Recognition of a Williamsia DUF3263 protein by an antibody Fv

The target is a DUF3263 domain-containing protein from Williamsia.

Target sequence: MFAMSLKPQQQQMVEFESHWYQFGGGPSDQIRERFGMPVRDFFAELNNIVDEEPPSSLNPHDVERMRGVIRRRLWLAS

Starting Fv, numbered sequentially along each chain: VH: QVQLVQSGAEVKKPGASVKVSCKAFGYTFTGYVMHWVRQAPGQGLEWVGWIYPNTGQTRYAQKFQGRVTMTRDTSISTAYMELSRLRSDDTAVYYCARFPVTEFTGMDSWGQGTMVTVSS VL: DIQMTQSPSSVSASVGDRVTIACQASQYIKDALNWYQQRPGKAPQLLIYKASTLESGVPSRFSGSGSGTDFTLTINSLQPEDFATYYCQQDYTSRLTFGGGTKLEIK

Backbone model:
């Protein structure tokens, strides 16, 4: 499977969450302020991105941790 | 080592309320969702609801909506479940169980259970 | 809410047998399926999460499989301590549901 190119905002979303996943995911107020979207939408888009194009900057173990946090944050927002 | 210690057994009359506590040891209390699960004698497991201690956010099973209140006190790492207007079919063991936020796993630690008996 | 149907409701088996327990979700849950073991008089214990990942300390004779709606717990070479009740549970949605349980009895 070949990774698709990410749009600049999508890259920023992945980078943002790559710093936050170990703390339970990015703070809701920062997500709204920085990305201009509801928390649910942010993590829904991240879930799709990471399922299709796992961040190459993270090893597989850390990618899996990040995926788990994204799923949990969607779970909490639902 | 992670441990969840629950309050002692309760005997209540129909129409009363009960409040069960669950004190957390050995982990960051606000980093995990706390679930409450009950089991009537000889029956299966039934999810009651959860509380996220970080925010106080709750979610309840439909059948308990309006009768259950879940709270927490982060200063003493303790979660509470209060069930009101008790009926005889609320007789059960009530468990607390934690659920991590930093990984997508299951309920990896459980309290010892609190027997709540509702009888006239 | 998502209904979880376990089958069989009970099974009798001998030490050394291979036992398979099924769990079916009423709708798609990806891999958000956990298995618990409960011995009589004890709290449940997590065995497997995300359909197939063994919890730390769980013997390798336990395995889980499935995705979507159909899931299986398999116990290879049944041991005396495995006689217990087994529950599946979905956490795909934020309103969790358990299966009805499968009681595994000796004989």

All structures and binding outcomes described here are computed predictions, not measurements.

The first trial is heavy-chain Gln57Val/Thr105Glu. Gln57 hydrogen-bonds to the backbone of target Leu76, and the Thr105 backbone to target Arg72. Predicted engagement is reduced relative to the starting design, which remains the running best. The variant cannot be placed reliably, and neither substitution can be blamed alone.

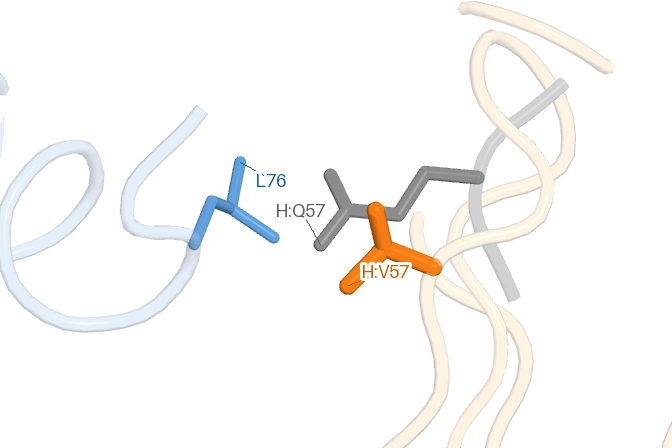
Heavy-chain Gln57Val beside target Leu76, with the old side chain gray, the new one orange and the target blue. These views use one predicted model apiece and draw its polar contacts as dashes; the discussion ignores those that don't recur across predictions.

Light-chain Ser94Asn replaces a serine that rests against target Trp75 and hydrogen-bonds to target Ser78. Modelled binding moves neither up nor down, and serine stays. The asparagine's contacts are uncertain.

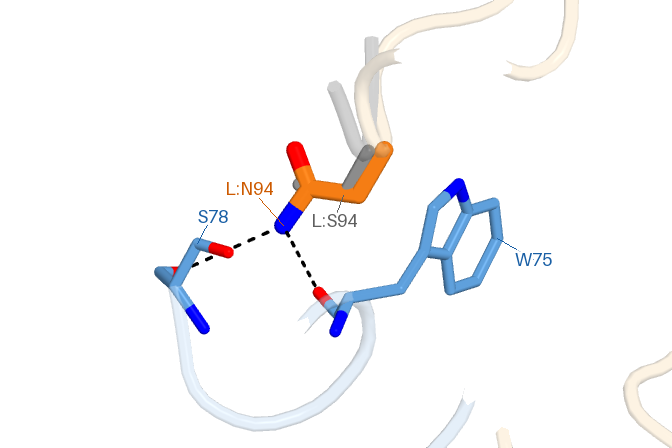
Light-chain Ser94Asn with target Trp75 and Ser78.

Light-chain Ala32Ser adds a hydroxyl to a residue that grazes target Arg71. This seems to leave predicted affinity about where it was, so alanine stays. No dependable pose shows whether the hydroxyl finds a partner.

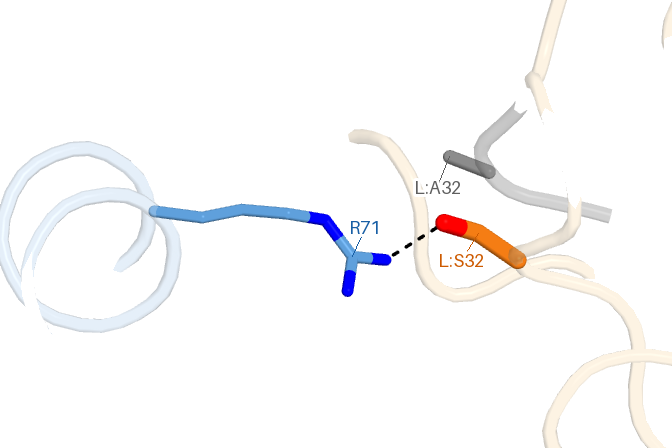
Light-chain Ala32Ser with target Arg71.

Light-chain Ser94Ile returns to the serine beside target Trp75 and Ser78. According to the prediction, the binder holds the target less well. The pose is uncertain, but isoleucine's branched hydrocarbon cannot replace the hydroxyl's hydrogen bond and may crowd the site.

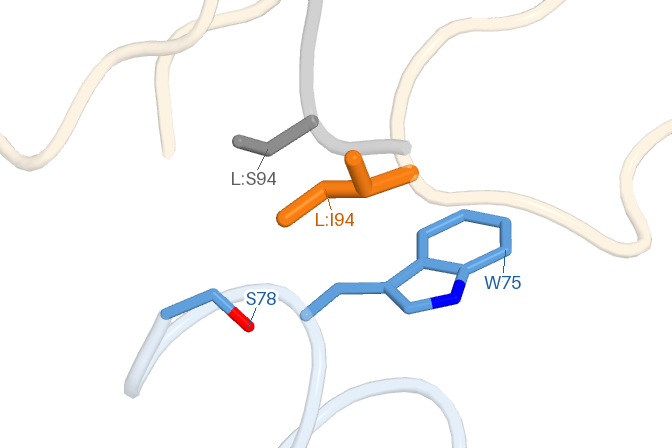
Light-chain Ser94Ile with target Trp75 and Ser78.

Heavy-chain Val33Leu/Phe104Tyr comes with light-chain Thr93Val. Val33 contacts target Trp75, the Thr93 backbone hydrogen-bonds to that same residue, and Phe104 lies against target Gly68, Arg71 and Arg72. Computed binding is judged equivalent, and nothing is carried forward. Leu33 keeps its contact, Tyr104 hydrogen-bonds to target Arg71, and Val93 only brushes target Trp75, so gains and losses may cancel.

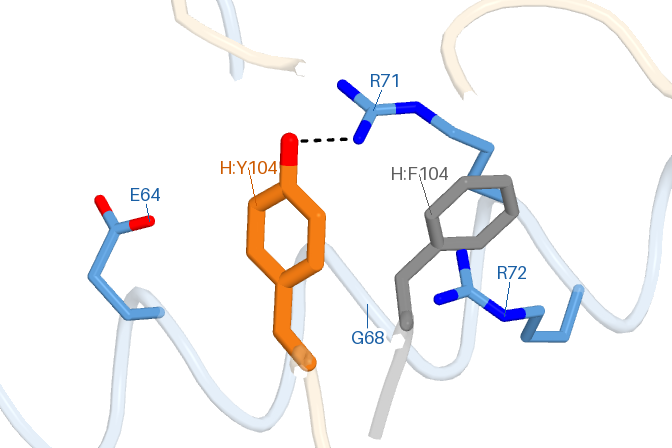
Heavy-chain Phe104Tyr with target Glu64, Gly68, Arg71 and Arg72.

Heavy-chain Phe104Tyr/Thr105Ile alters two neighbors of target Arg72, while light-chain Leu96Tyr replaces a leucine that leans on target Trp75. The predicted effect is reduced engagement. With no trustworthy pose, crowding by the larger side chains is only a possible cause.

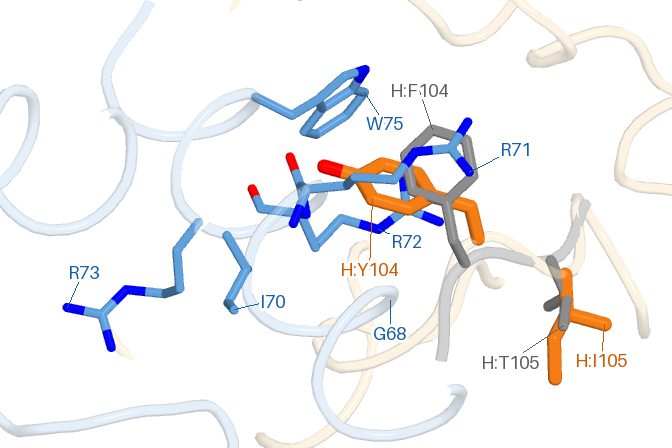
Heavy-chain Phe104Tyr/Thr105Ile laid onto the earlier pose, near target Gly68, Arg71, Arg72 and Trp75.

Heavy-chain Thr102Leu changes a residue in light contact with target Gln22, Gly24, Arg65 and Val69. Modelled binding moves upward, making this the running best. Leu102 itself only skims target Gly24 and Val69, so the benefit may be indirect. Heavy-chain Phe104 now meets target Trp75 as heavy-chain Val33 and His35 lose their packing there, and light-chain Asp91 replaces light-chain Asp31 in a salt bridge to target Arg71.

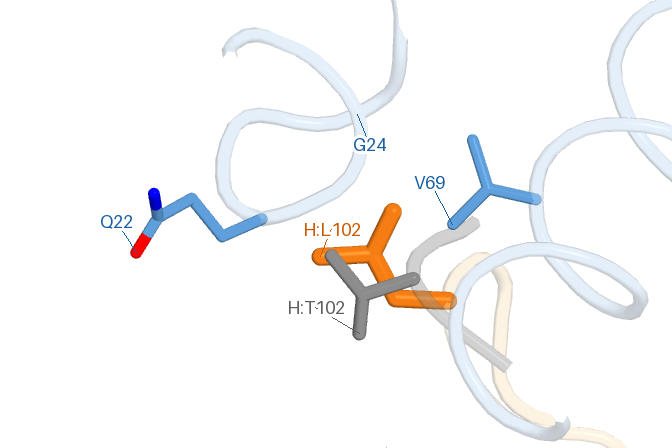
Heavy-chain Thr102Leu with target Gln22, Gly24 and Val69.

Heavy-chain Tyr52Ser removes a ring that covers target Leu76. It appears to leave predicted affinity lower, and tyrosine stays. Although the pose is unresolved, serine is probably too small to shield the target's nonpolar leucine.

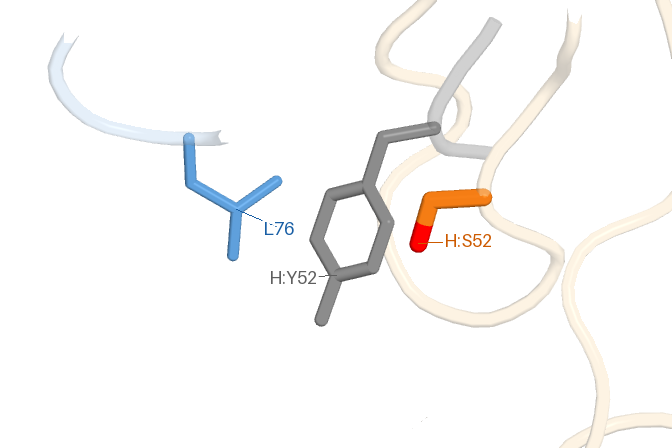
Heavy-chain Tyr52Ser with target Leu76.

Heavy-chain Asn54Gln/Thr55Asp/Leu102Thr changes two CDR-H2 residues that lack stable target contacts and restores threonine near target Gly24 and Val69. The binder is predicted to hold the target better, and all three substitutions enter the running best. In a shifted pose, Gln54 lies against target Pro27 and hydrogen-bonds to both the backbone and side chain of target Ser28, which also bonds to Asp55. Heavy-chain Val101 gains contact with target Gly24 and Arg73, while light-chain Asp91 releases target Arg71. The longer amide and the carboxylate plausibly form a new polar anchor, though their separate contributions are unknown.

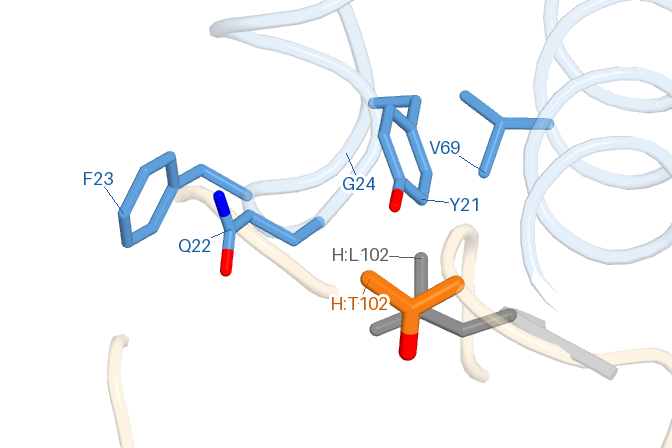
Heavy-chain Leu102Thr with target Tyr21, Gln22, Phe23, Gly24 and Val69.

Heavy-chain His35Trp is paired with light-chain Asp91Asn. His35 grazes target Trp75, to which the Asp91 backbone hydrogen-bonds. Against the running best, computed binding is judged far worse. Trp35 presses on target Trp75 and Asn91 keeps the backbone bond, but the pose shifts. Heavy-chain Trp50 loses target Trp75, and heavy-chain Gln54 loses target Pro27 and the Ser28 backbone. Added bulk may displace better contacts, and the lost charge may also matter.

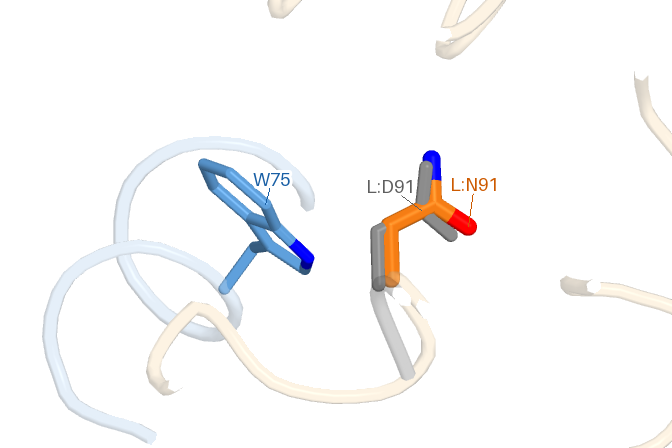
Light-chain Asp91Asn with target Trp75, the old binder laid onto the new pose.

Light-chain Ser94Tyr puts a large ring in place of the serine contacting target Trp75 and Ser78. Predicted engagement is sharply reduced. No reliable pose emerges, but together with the isoleucine result, this suggests that the site tolerates bulky, largely nonpolar groups poorly.

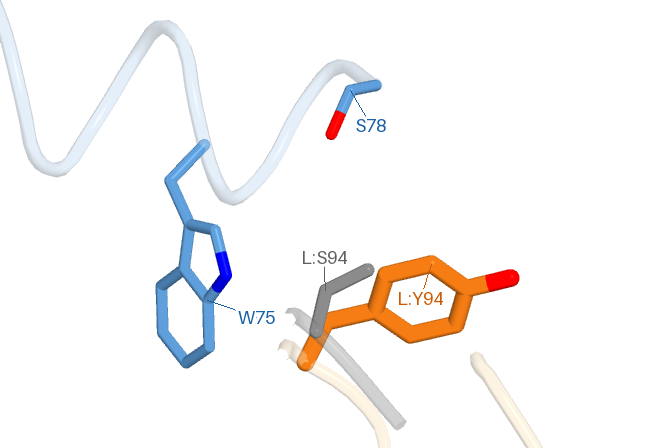
Light-chain Ser94Tyr with target Trp75 and Ser78.

Heavy-chain Gln54Glu/Thr105Ile changes the glutamine bound to target Pro27 and Ser28, and a threonine now only brushing target Arg72. Modelled binding moves downward. The pose shifts, neither new residue holds a lasting contact, and heavy-chain Asp55 loses target Ser28. Glutamate lacks the amide's hydrogen-bond donor and may repel the adjacent aspartate, although the isoleucine could also contribute.

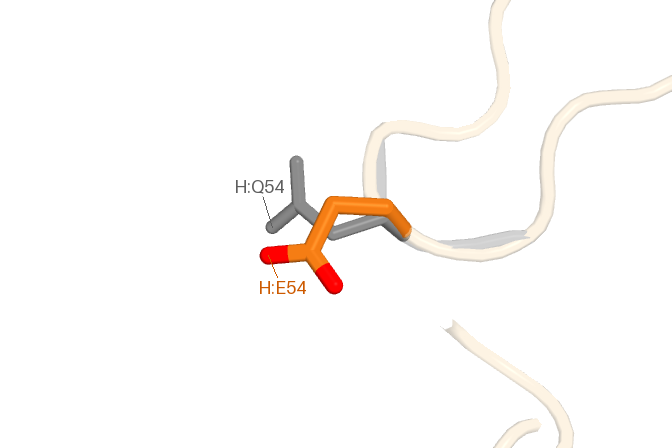
Heavy-chain Gln54Glu, the old binder laid onto the new pose, with no target residue close enough to draw.

Heavy-chain Phe99Met replaces a ring lying against target Arg72 and Trp75. It would seem to leave predicted affinity higher, and methionine joins the running best. Met99 keeps both contacts, and the backbone of heavy-chain Thr105 regains its hydrogen bond to target Arg72. A flexible nonpolar chain probably fills this space while letting CDR-H3 settle more comfortably.

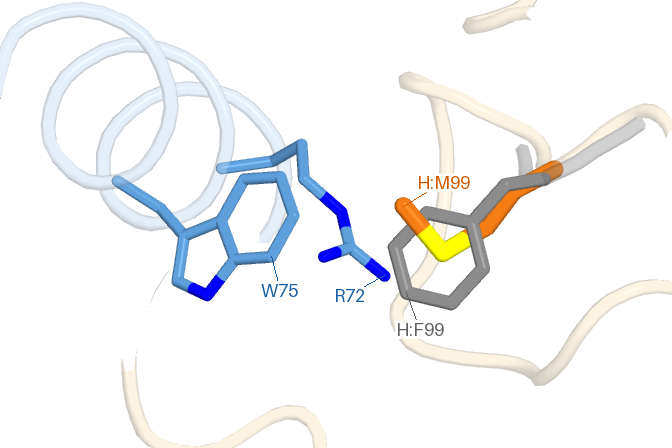
Heavy-chain Phe99Met with target Arg72 and Trp75.

Heavy-chain Val101Gln lengthens a residue nestled against target Gly24, Arg72 and Arg73. According to the prediction, the binder's hold worsens, so valine stays. Gln101 keeps these neighbors and adds target Leu76, but heavy-chain Met99 loses target Trp75 and the heavy-chain Thr105 backbone bond disappears. The longer, polar side chain may gain its reach at the expense of the surrounding loop.

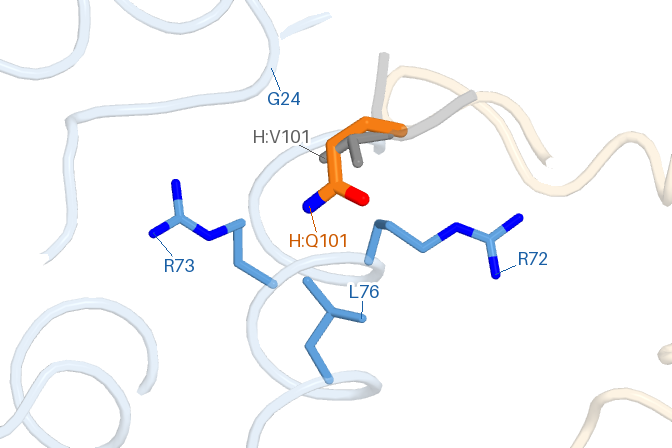
Heavy-chain Val101Gln with target Gly24, Arg72, Arg73 and Leu76.

Heavy-chain Phe104Trp comes with light-chain Ser94Asn. Phe104 now lies against target Arg71, Arg72 and Trp75, and Ser94 still contacts target Trp75 and Ser78. Computed binding is judged better, and both substitutions enter the running best. Trp104 covers the same residues with a broader ring, a shape well suited to arginine side chains. Asn94 keeps the serine's contacts and adds hydrogen bonds to the target backbone at Trp75 and Ser78. Asparagine alone was neutral earlier, but in a different background, so the gain cannot be assigned to either substitution.

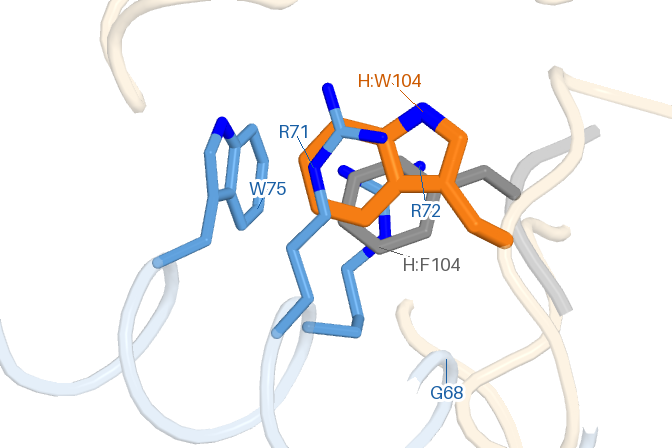
Heavy-chain Phe104Trp with target Gly68, Arg71, Arg72 and Trp75.

Heavy-chain Gln54Arg is paired with light-chain Asp91Thr. Gln54 holds target Pro27 and Ser28, while Asp91 now forms a salt bridge with target Arg72 besides its backbone bond to target Trp75. Predicted engagement is greatly reduced. Arg54 bonds instead to the target backbone at Phe23 and Gly25, bringing its positive charge near target Arg73, and Thr91 retains only the backbone bond. Both charge changes plausibly work against this arginine-rich surface.

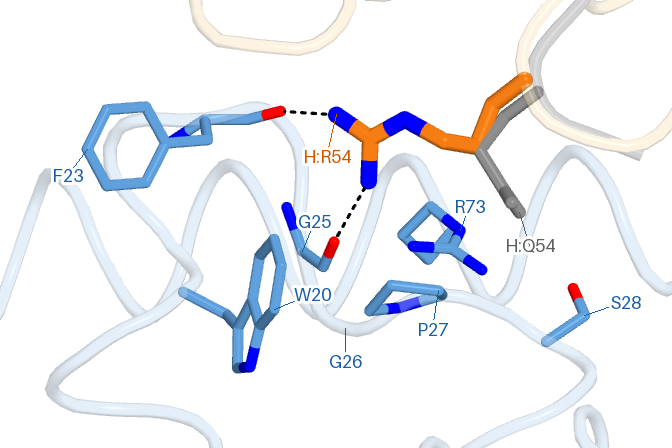
Heavy-chain Gln54Arg near target Phe23, Gly25, Pro27, Ser28 and Arg73.

Heavy-chain Val33Leu/Thr102Leu comes with light-chain Asn94Tyr. Val33 contacts target Leu76, Thr102 contacts target Phe23, and Asn94 hydrogen-bonds to target Trp75 and Ser78. Modelled binding moves downward, and the running best stands. The pose shifts, with Leu33 meeting target Trp75 and Leu102 only skimming target Gly24 and Val69. Tyr94 touches the asparagine's partners without hydrogen bonding, and heavy-chain Gln54 loses target Pro27 and the Ser28 backbone. These lost polar contacts are a likely cause.

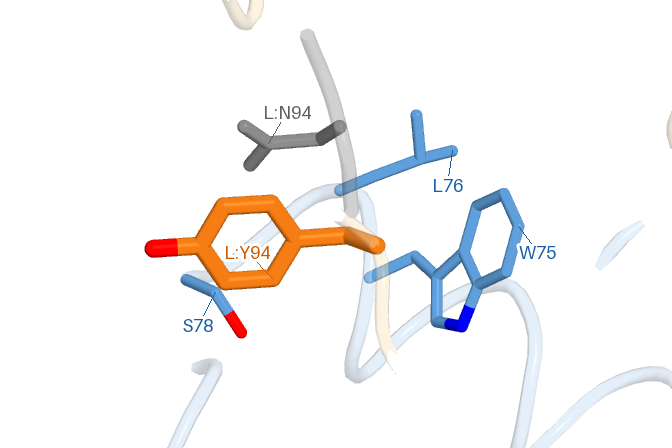
Light-chain Asn94Tyr with target Trp75, Leu76 and Ser78.

The best design overall carries heavy-chain Asn54Gln/Thr55Asp/Phe99Met/Phe104Trp and light-chain Ser94Asn. Its interface is modelled with confidence, and its predicted binding is far better than that of the starting design.

Final sequence: VH: QVQLVQSGAEVKKPGASVKVSCKAFGYTFTGYVMHWVRQAPGQGLEWVGWIYPQDGQTRYAQKFQGRVTMTRDTSISTAYMELSRLRSDDTAVYYCARMPVTEWTGMDSWGQGTMVTVSS VL: DIQMTQSPSSVSASVGDRVTIACQASQYIKDALNWYQQRPGKAPQLLIYKASTLESGVPSRFSGSGSGTDFTLTINSLQPEDFATYYCQQDYTNRLTFGGGTKLEIK

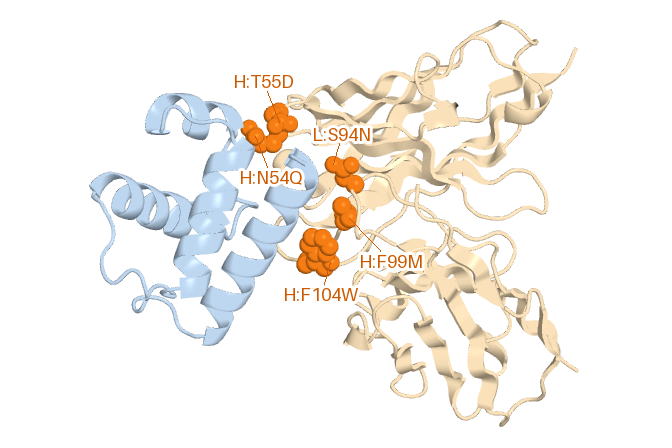
The whole final complex, with the target pale blue, the binder pale orange and side chains that differ from the start as orange spheres.

The predictions favor a binder that surrounds the target's helical Arg71, Arg72, Arg73, Trp75 and Leu76 with aromatic and nonpolar side chains. Heavy-chain Trp50, Tyr52 and Trp104 supply the rings, supported by flexible heavy-chain Met99, compact heavy-chain Val33 and Val101, and light-chain Leu96. Acidic light-chain Asp31 and Asp91 pair with target Arg71 and Arg72. Hydrogen bonds secure the edges, with heavy-chain Gln54 and Asp55 at target Ser28, and a small polar residue, asparagine or serine, at light-chain position 94 beside target Ser78.

Single substitutions argue against isoleucine or tyrosine at light-chain position 94, serine at heavy-chain position 52 and glutamine at heavy-chain position 101. Less certainly, because they appear only in combinations, the predictions disfavor a charge at heavy-chain position 54, bulk at heavy-chain position 35, and replacement of heavy-chain Thr105 or light-chain Asp91. An added contact is not expected to help if it dislodges the established ones at target Ser28, Arg72 or Trp75.